Interviewer: The target is an HhH-GPD domain-containing protein from Candidatus Marsarchaeota group 2: MGIGQKNASMAVRLLVEWFNVEVSGDRSGIDVSGDRNVLRVFKRLGLIDKEEVGKAIQIARGLNPSYPGALDFPAWAIGIKWCKSKNPECPSCPLGDICPKLL

The starting nanobody, numbered sequentially along its chain: QVQLQESGGGLVQAGGSLRLSCAASGSVGRQYVLTWYRQAPGKQREWVATMDSGGYLKYASSVEGRFTLSRDNAKNTVYLQMNSLKPEDTAVYYCNLLDRNGEYWGQGTQVTVSS

Predicted structure:
Amino acid sequence: MGIGQKNASMAVRLLVEWFNVEVSGDRSGIDVSGDRNVLRVFKRLGLIDKEEVGKAIQIARGLNPSYPGALDFPAWAIGIKWCKSKNPECPSCPLGDICPKLL
Amino acid sequence: QVQLQESGGGLVQAGGSLRLSCAASGSVGRQYVLTWYRQAPGKQREWVATMDSGGYLKYASSVEGRFTLSRDNAKNTVYLQMNSLKPEDTAVYYCNLLDRNGEYWGQGTQVTVSS
């Protein structure tokens, strides 16, 4: 994993807080999707070493066990707006200060 | 499903102020990212500022300290307060909203600074 445990926890906290993700009810069974934007962002943050949905699900369950899927929209939005396949816009990215940028 | 309408543009002298509005209608998702861009004639579109549903704010370095985002949730409207305007701020300003259902653009509002 290319991001340390402290930085991984900080990334999760920022994603959940900044995108107004509610944590209510039992959502432990709701996982992140296999969307290519989600997988690319997880990989470039160092949360997973390959763009595979099983790995993203596993890491999200470990980092945010009460609602692993809470990370889905924030990661997807970052992939759409900033962390693009080509020419990522890291200076404007919400996670730019903590991201190891494993492009 | 979402429509965006920018307003508040116009002609202003350098040093002046304008407040742009981006009003959203339709079913805006609970989670979203709203971004202001601008485009001057013959130039590439430039990122200006971003606000997300949780209240995160980020500004381009060229406008930081002069431009301020705010929102009125009751009106589904985000405002861009532009102070200390310069001729290089002249552009068409667009708001963009991304939620899980899609990405939406307004038609733009013209800001012209100075004489």

Designer: All structures and binding outcomes here are predictions from modeled complexes, not measurements.

Interviewer: What does Asp52→Asn do in the nanobody's CDR2?

Designer: It is predicted to stabilize the complex. Asn still rests against target Trp18 and Phe19 and adds a hydrogen bond to Trp18's backbone. That bond, or shedding a charge beside aromatic rings, may explain the gain. This candidate becomes the parent for the next replacement.

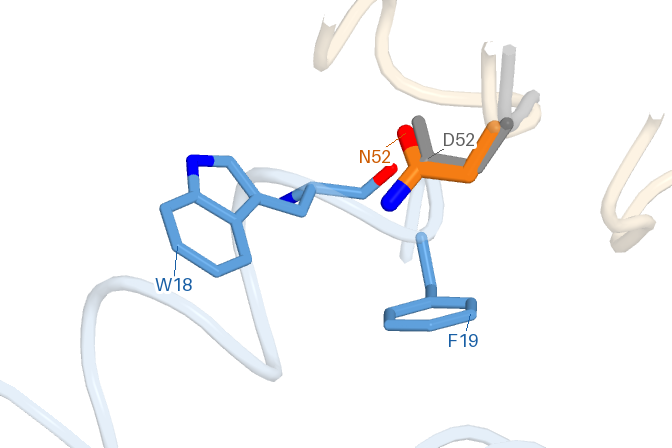
Asp52→Asn beside Trp18 and Phe19, with the old side chain gray, the new one orange and target residues blue. Dashes in these pictures mark polar contacts in a single prediction; some don't hold up in repeat predictions, and the text doesn't count them.

Interviewer: And Lys58→Asn, further along CDR2?

Designer: Computed binding goes down. Lys hydrogen-bonds to the target backbone at Pro91 and Cys93 and lies against Ser92. Asn only grazes Ser92, probably because it is too short. Lys stays.

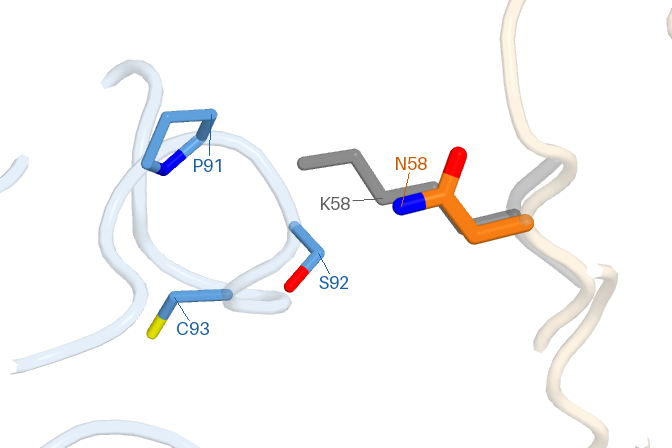
Lys58→Asn near target Pro91, Ser92 and Cys93.

Interviewer: What about Gln31→Tyr in CDR1?

Designer: It comes out behind in the prediction. Tyr keeps contact with target Phe73 and reaches Val21, but gives up Gln's hydrogen bond to the Phe19 backbone. Binder Ser53 and Gly54 lose their hydrogen bonds too, suggesting that the ring disturbs the neighboring loop.

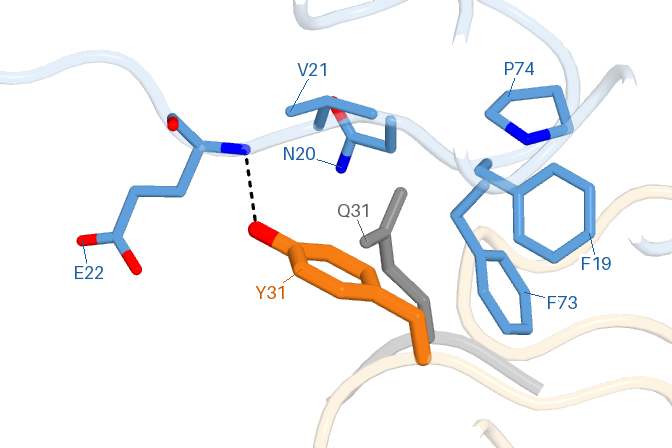
Gln31→Tyr among target Phe19, Val21 and Phe73.

Interviewer: Suppose Gln31→Ile and Asn52→Ile come together?

Designer: The pair comes out ahead in the prediction and becomes the parent. Both positions trade hydrogen bonds for nonpolar contact: Ile31 meets target Phe19, Val21 and Phe73, while Ile52 adds Pro94 to Trp18 and Phe19. Binder Arg100 loses its salt bridge to target Asp72. This candidate alone cannot tell us which replacement helps.

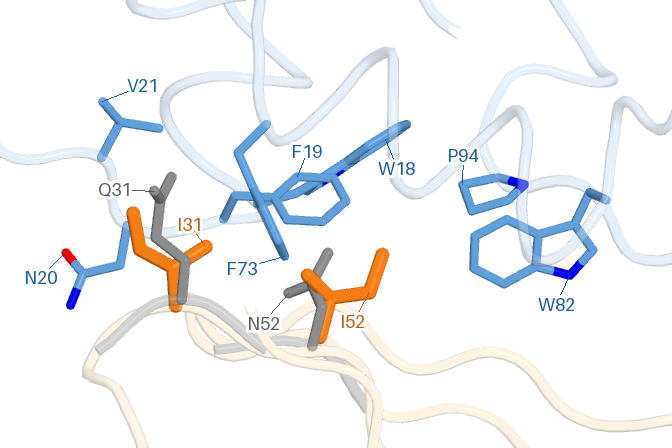
Gln31→Ile and Asn52→Ile with target Trp18, Phe19, Val21, Phe73 and Pro94.

Interviewer: How about Gly54→Ile in CDR2 with Leu98→Met in CDR3?

Designer: They are predicted to destabilize the complex severely. In the parent, Gly54 forms a backbone-to-backbone hydrogen bond with target Trp18, and Leu98 nestles against target Trp76, Ala77, Ile80 and Lys81. The candidate has no reliable modeled placement, so its contacts cannot explain the drop, and neither replacement is kept.

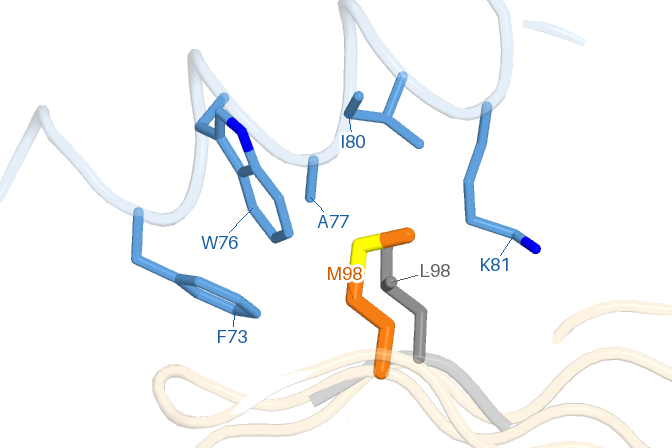
Leu98→Met with target Trp76, Ala77, Ile80 and Lys81.

Interviewer: What does Gly54→Thr do alone?

Designer: Computed binding falls sharply. Thr hydrogen-bonds to target Trp18's backbone and touches Trp18 and Asn20, but the backbone-to-backbone pairing is gone, as is binder Ser53's bond to target Phe19. This turn may need glycine's small size and conformational freedom.

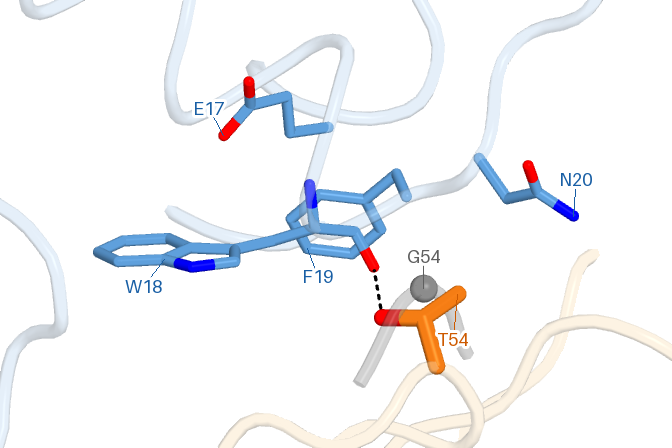
Gly54→Thr near target Trp18, Phe19 and Asn20.

Interviewer: And Ile31→Gln, restoring the original residue?

Designer: Computed binding goes up, making this the parent. Gln gives up nonpolar contact with target Phe19 and Val21 but recovers the hydrogen bond to Phe19's backbone, which seems to matter more. Binder Val33 also gains contact with target Lys81. The earlier pair's advantage therefore traces to Ile52.

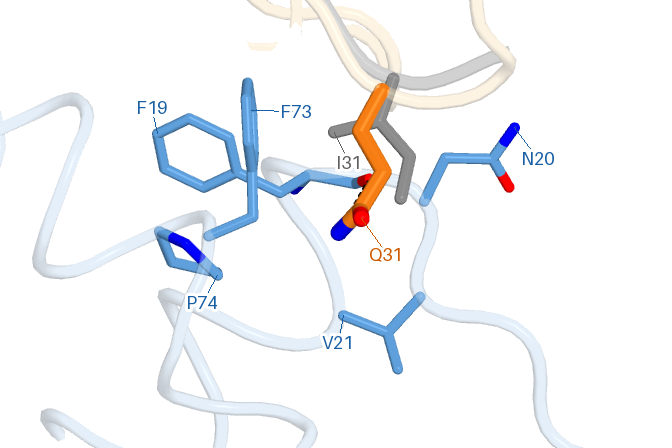
Ile31→Gln beside target Phe19, Val21 and Phe73.

Interviewer: How does Gly54→Pro fare?

Designer: It is predicted to destabilize the complex. Pro has no backbone NH and restricts the turn's shape, either of which could cost the bond to target Trp18. It makes no lasting target contact, and binder Ser53 again lets go of target Phe19.

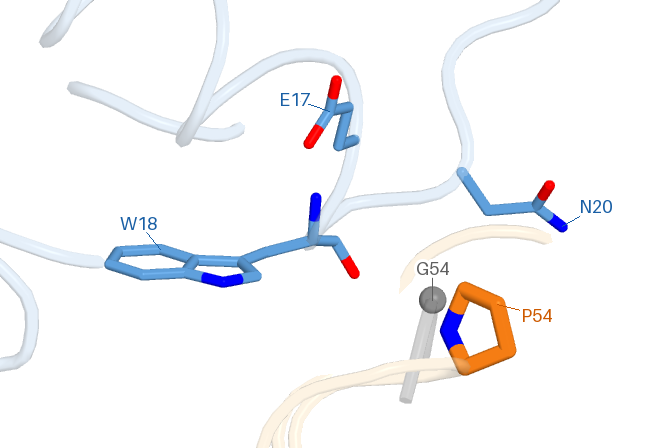
Gly54→Pro near target Glu17, Trp18 and Asn20.

Interviewer: What happens with Tyr56→Asn in CDR2?

Designer: That candidate falls behind in the prediction. Tyr spans target Trp18 and Pro94, whereas Asn reaches only Trp18. A broad ring probably covers this nonpolar patch better than a small amide.

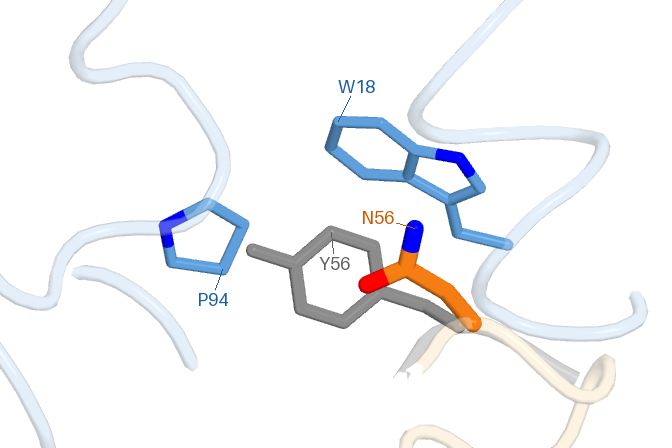
Tyr56→Asn beside target Trp18 and Pro94.

Interviewer: And Leu98→Ser?

Designer: Computed binding drops steeply. Leu's contacts along the target helix shrink to a brush with Trp76 and Ile80. The nanobody shifts, bringing its Val33 against target Ala77 and Ile80 and pulling its Arg30 off target Asn20. Leu's hydrophobic bulk appears to anchor the pose.

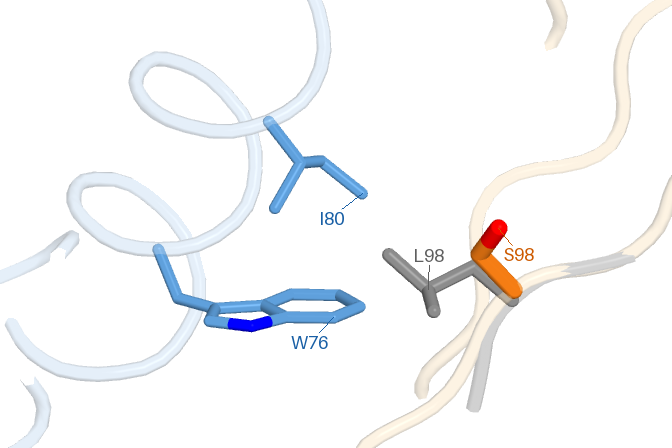
Leu98→Ser near target Trp76 and Ile80, with the old binder laid onto the new pose.

Interviewer: What about its neighbor, Asp99→Pro?

Designer: Computed binding is essentially unchanged. Both residues only skim target Phe73 and Trp76, so little seems to depend on this side chain. Binder Val33 and Lys58 lose some contact without evident cost. The parent keeps Asp.

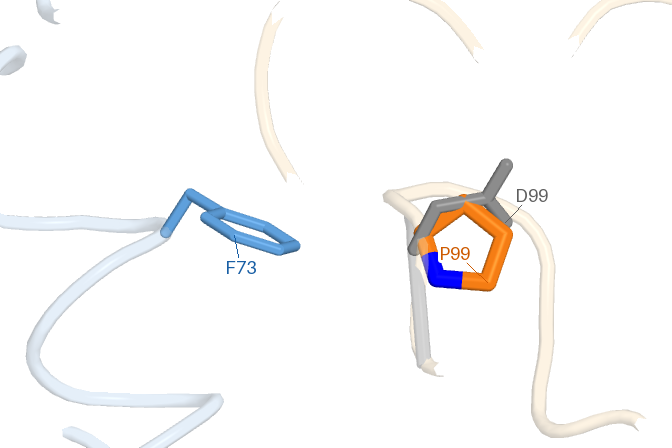
Asp99→Pro near target Phe73.

Interviewer: Take Tyr56→Phe together with Leu98→Pro.

Designer: They come out far behind in the prediction. Phe preserves Tyr's contacts with target Trp18 and Pro94, but Pro retains only Lys81 from Leu's patch. Binder Arg100 trades target Phe73 for Trp76 and a salt bridge to Asp72. The lost packing makes Pro the likelier cause, though the pair does not isolate it.

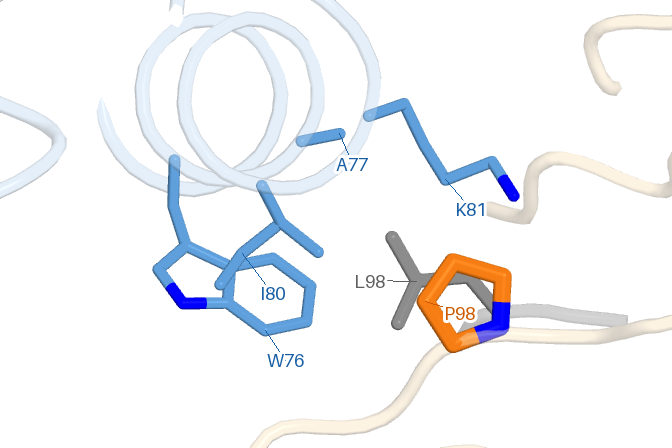
Leu98→Pro facing target Trp76, Ala77, Ile80 and Lys81.

Interviewer: What follows from Arg30→Ile in CDR1 with Tyr56→Ile?

Designer: A large predicted destabilization. Arg30 hydrogen-bonds to target Asn20 and forms a salt bridge with Glu22; Ile can do neither. Ile56 keeps target Trp18 but misses Pro94, and binder Gln31 and Lys58 lose their hydrogen bonds to the target backbone. Either replacement, or both, could be responsible.

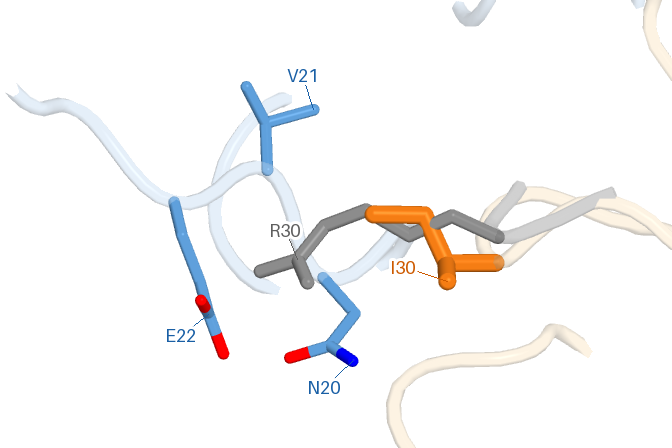
Arg30→Ile near target Asn20, Val21 and Glu22.

Interviewer: And Ile52→Glu?

Designer: Computed binding goes far down, although Glu touches the same target residues: Trp18, Phe19 and Pro94. Burying a carboxylate on that nonpolar surface is probably costly, which also fits Asp trailing Asn and Ile here. Binder Arg30 loses some of its hold on target Asn20 as well.

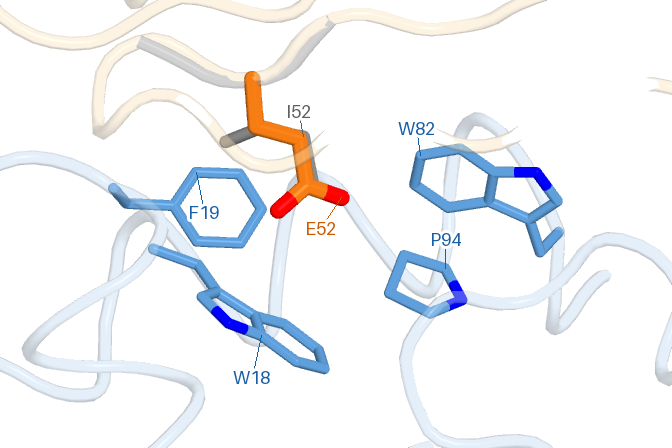
Ile52→Glu against target Trp18, Phe19 and Pro94.

Interviewer: How do Gly54→Lys and Asp99→Phe do together?

Designer: They come out behind in the prediction. Lys keeps the backbone bond to target Trp18 and adds contact with Asn20, while Phe hardly reaches target Phe73. Binder Ser53 again loses its bond to target Phe19, and binder Arg100 leaves Phe73. That echoes other Gly54 replacements, but Phe99 may contribute.

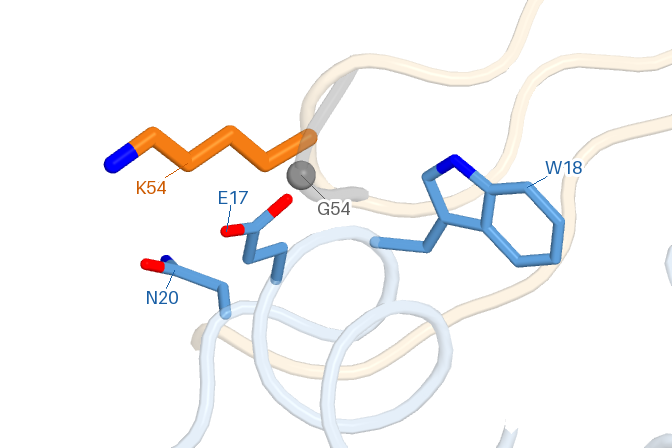
Gly54→Lys near target Glu17, Trp18 and Asn20.

Interviewer: What about Lys58→Arg?

Designer: It comes out level in the prediction. In this parent, Lys hydrogen-bonds to target Pro91's backbone and rests on Ser92. Arg does both and also bonds to the Ser92 and Cys93 backbone, without apparent benefit. A long, positively charged donor seems sufficient, and Lys stays.

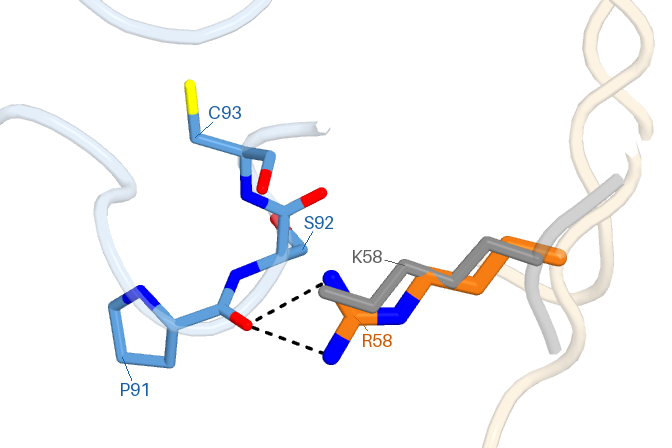
Lys58→Arg along target Pro91, Ser92 and Cys93.

Interviewer: And Tyr32→Leu in CDR1 with Ser53→Arg in CDR2?

Designer: The pair is predicted to destabilize the complex greatly. Leu loses Tyr's faint contact with target Phe73. Arg loses Ser's hydrogen bond to the target's Phe19 backbone and only grazes Trp18 and Asn20. Binder Arg30 and Gln31 also shed hydrogen bonds. Arg may be too bulky here, but the two effects cannot be separated.

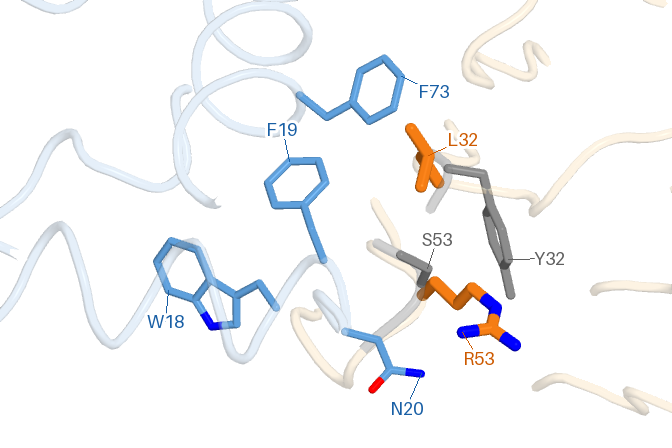
Ser53→Arg and Tyr32→Leu near target Trp18, Phe19, Asn20 and Phe73.

Interviewer: Which design is best overall?

Designer: The current parent, which differs from the start only by Asp52→Ile. It comes out far ahead of the start in the prediction, with a confidently modeled interface. Its sequence is: QVQLQESGGGLVQAGGSLRLSCAASGSVGRQYVLTWYRQAPGKQREWVATMISGGYLKYASSVEGRFTLSRDNAKNTVYLQMNSLKPEDTAVYYCNLLDRNGEYWGQGTQVTVSS

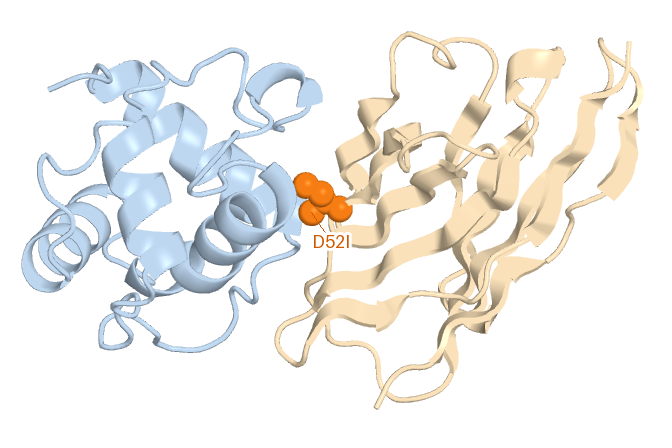
The final complex, with the target pale blue, the binder pale orange and the changed side chain, Ile52, as orange spheres.

Interviewer: What does this target want from a binder?

Designer: The predictions favor hydrophobic cover on two patches. Binder Ile52 and the ring of Tyr56 lie over target Trp18 and Pro94, with Ile52 also on Phe19. Binder Leu98 fits against target Trp76, Ala77, Ile80 and Lys81.

Around those patches, they favor hydrogen bonds to the target's backbone: Gln31 and Ser53 to Phe19, Gly54 to Trp18, and Lys or Arg at 58 to Pro91. Binder Arg30 engages target Asn20 and Glu22, although it and Ser53 change only in paired replacements. Binder Tyr37, Asn96 and Glu103 supply polar partners for target Lys81, but their importance is untested.

On the binder, the predictions argue against negative charge at 52, replacing Gly54, small polar residues at 56, 58 or 98, and swapping Gln31's hydrogen bond for hydrophobic bulk. Extra contacts alone do not reliably raise computed binding; their chemistry has to suit the surface.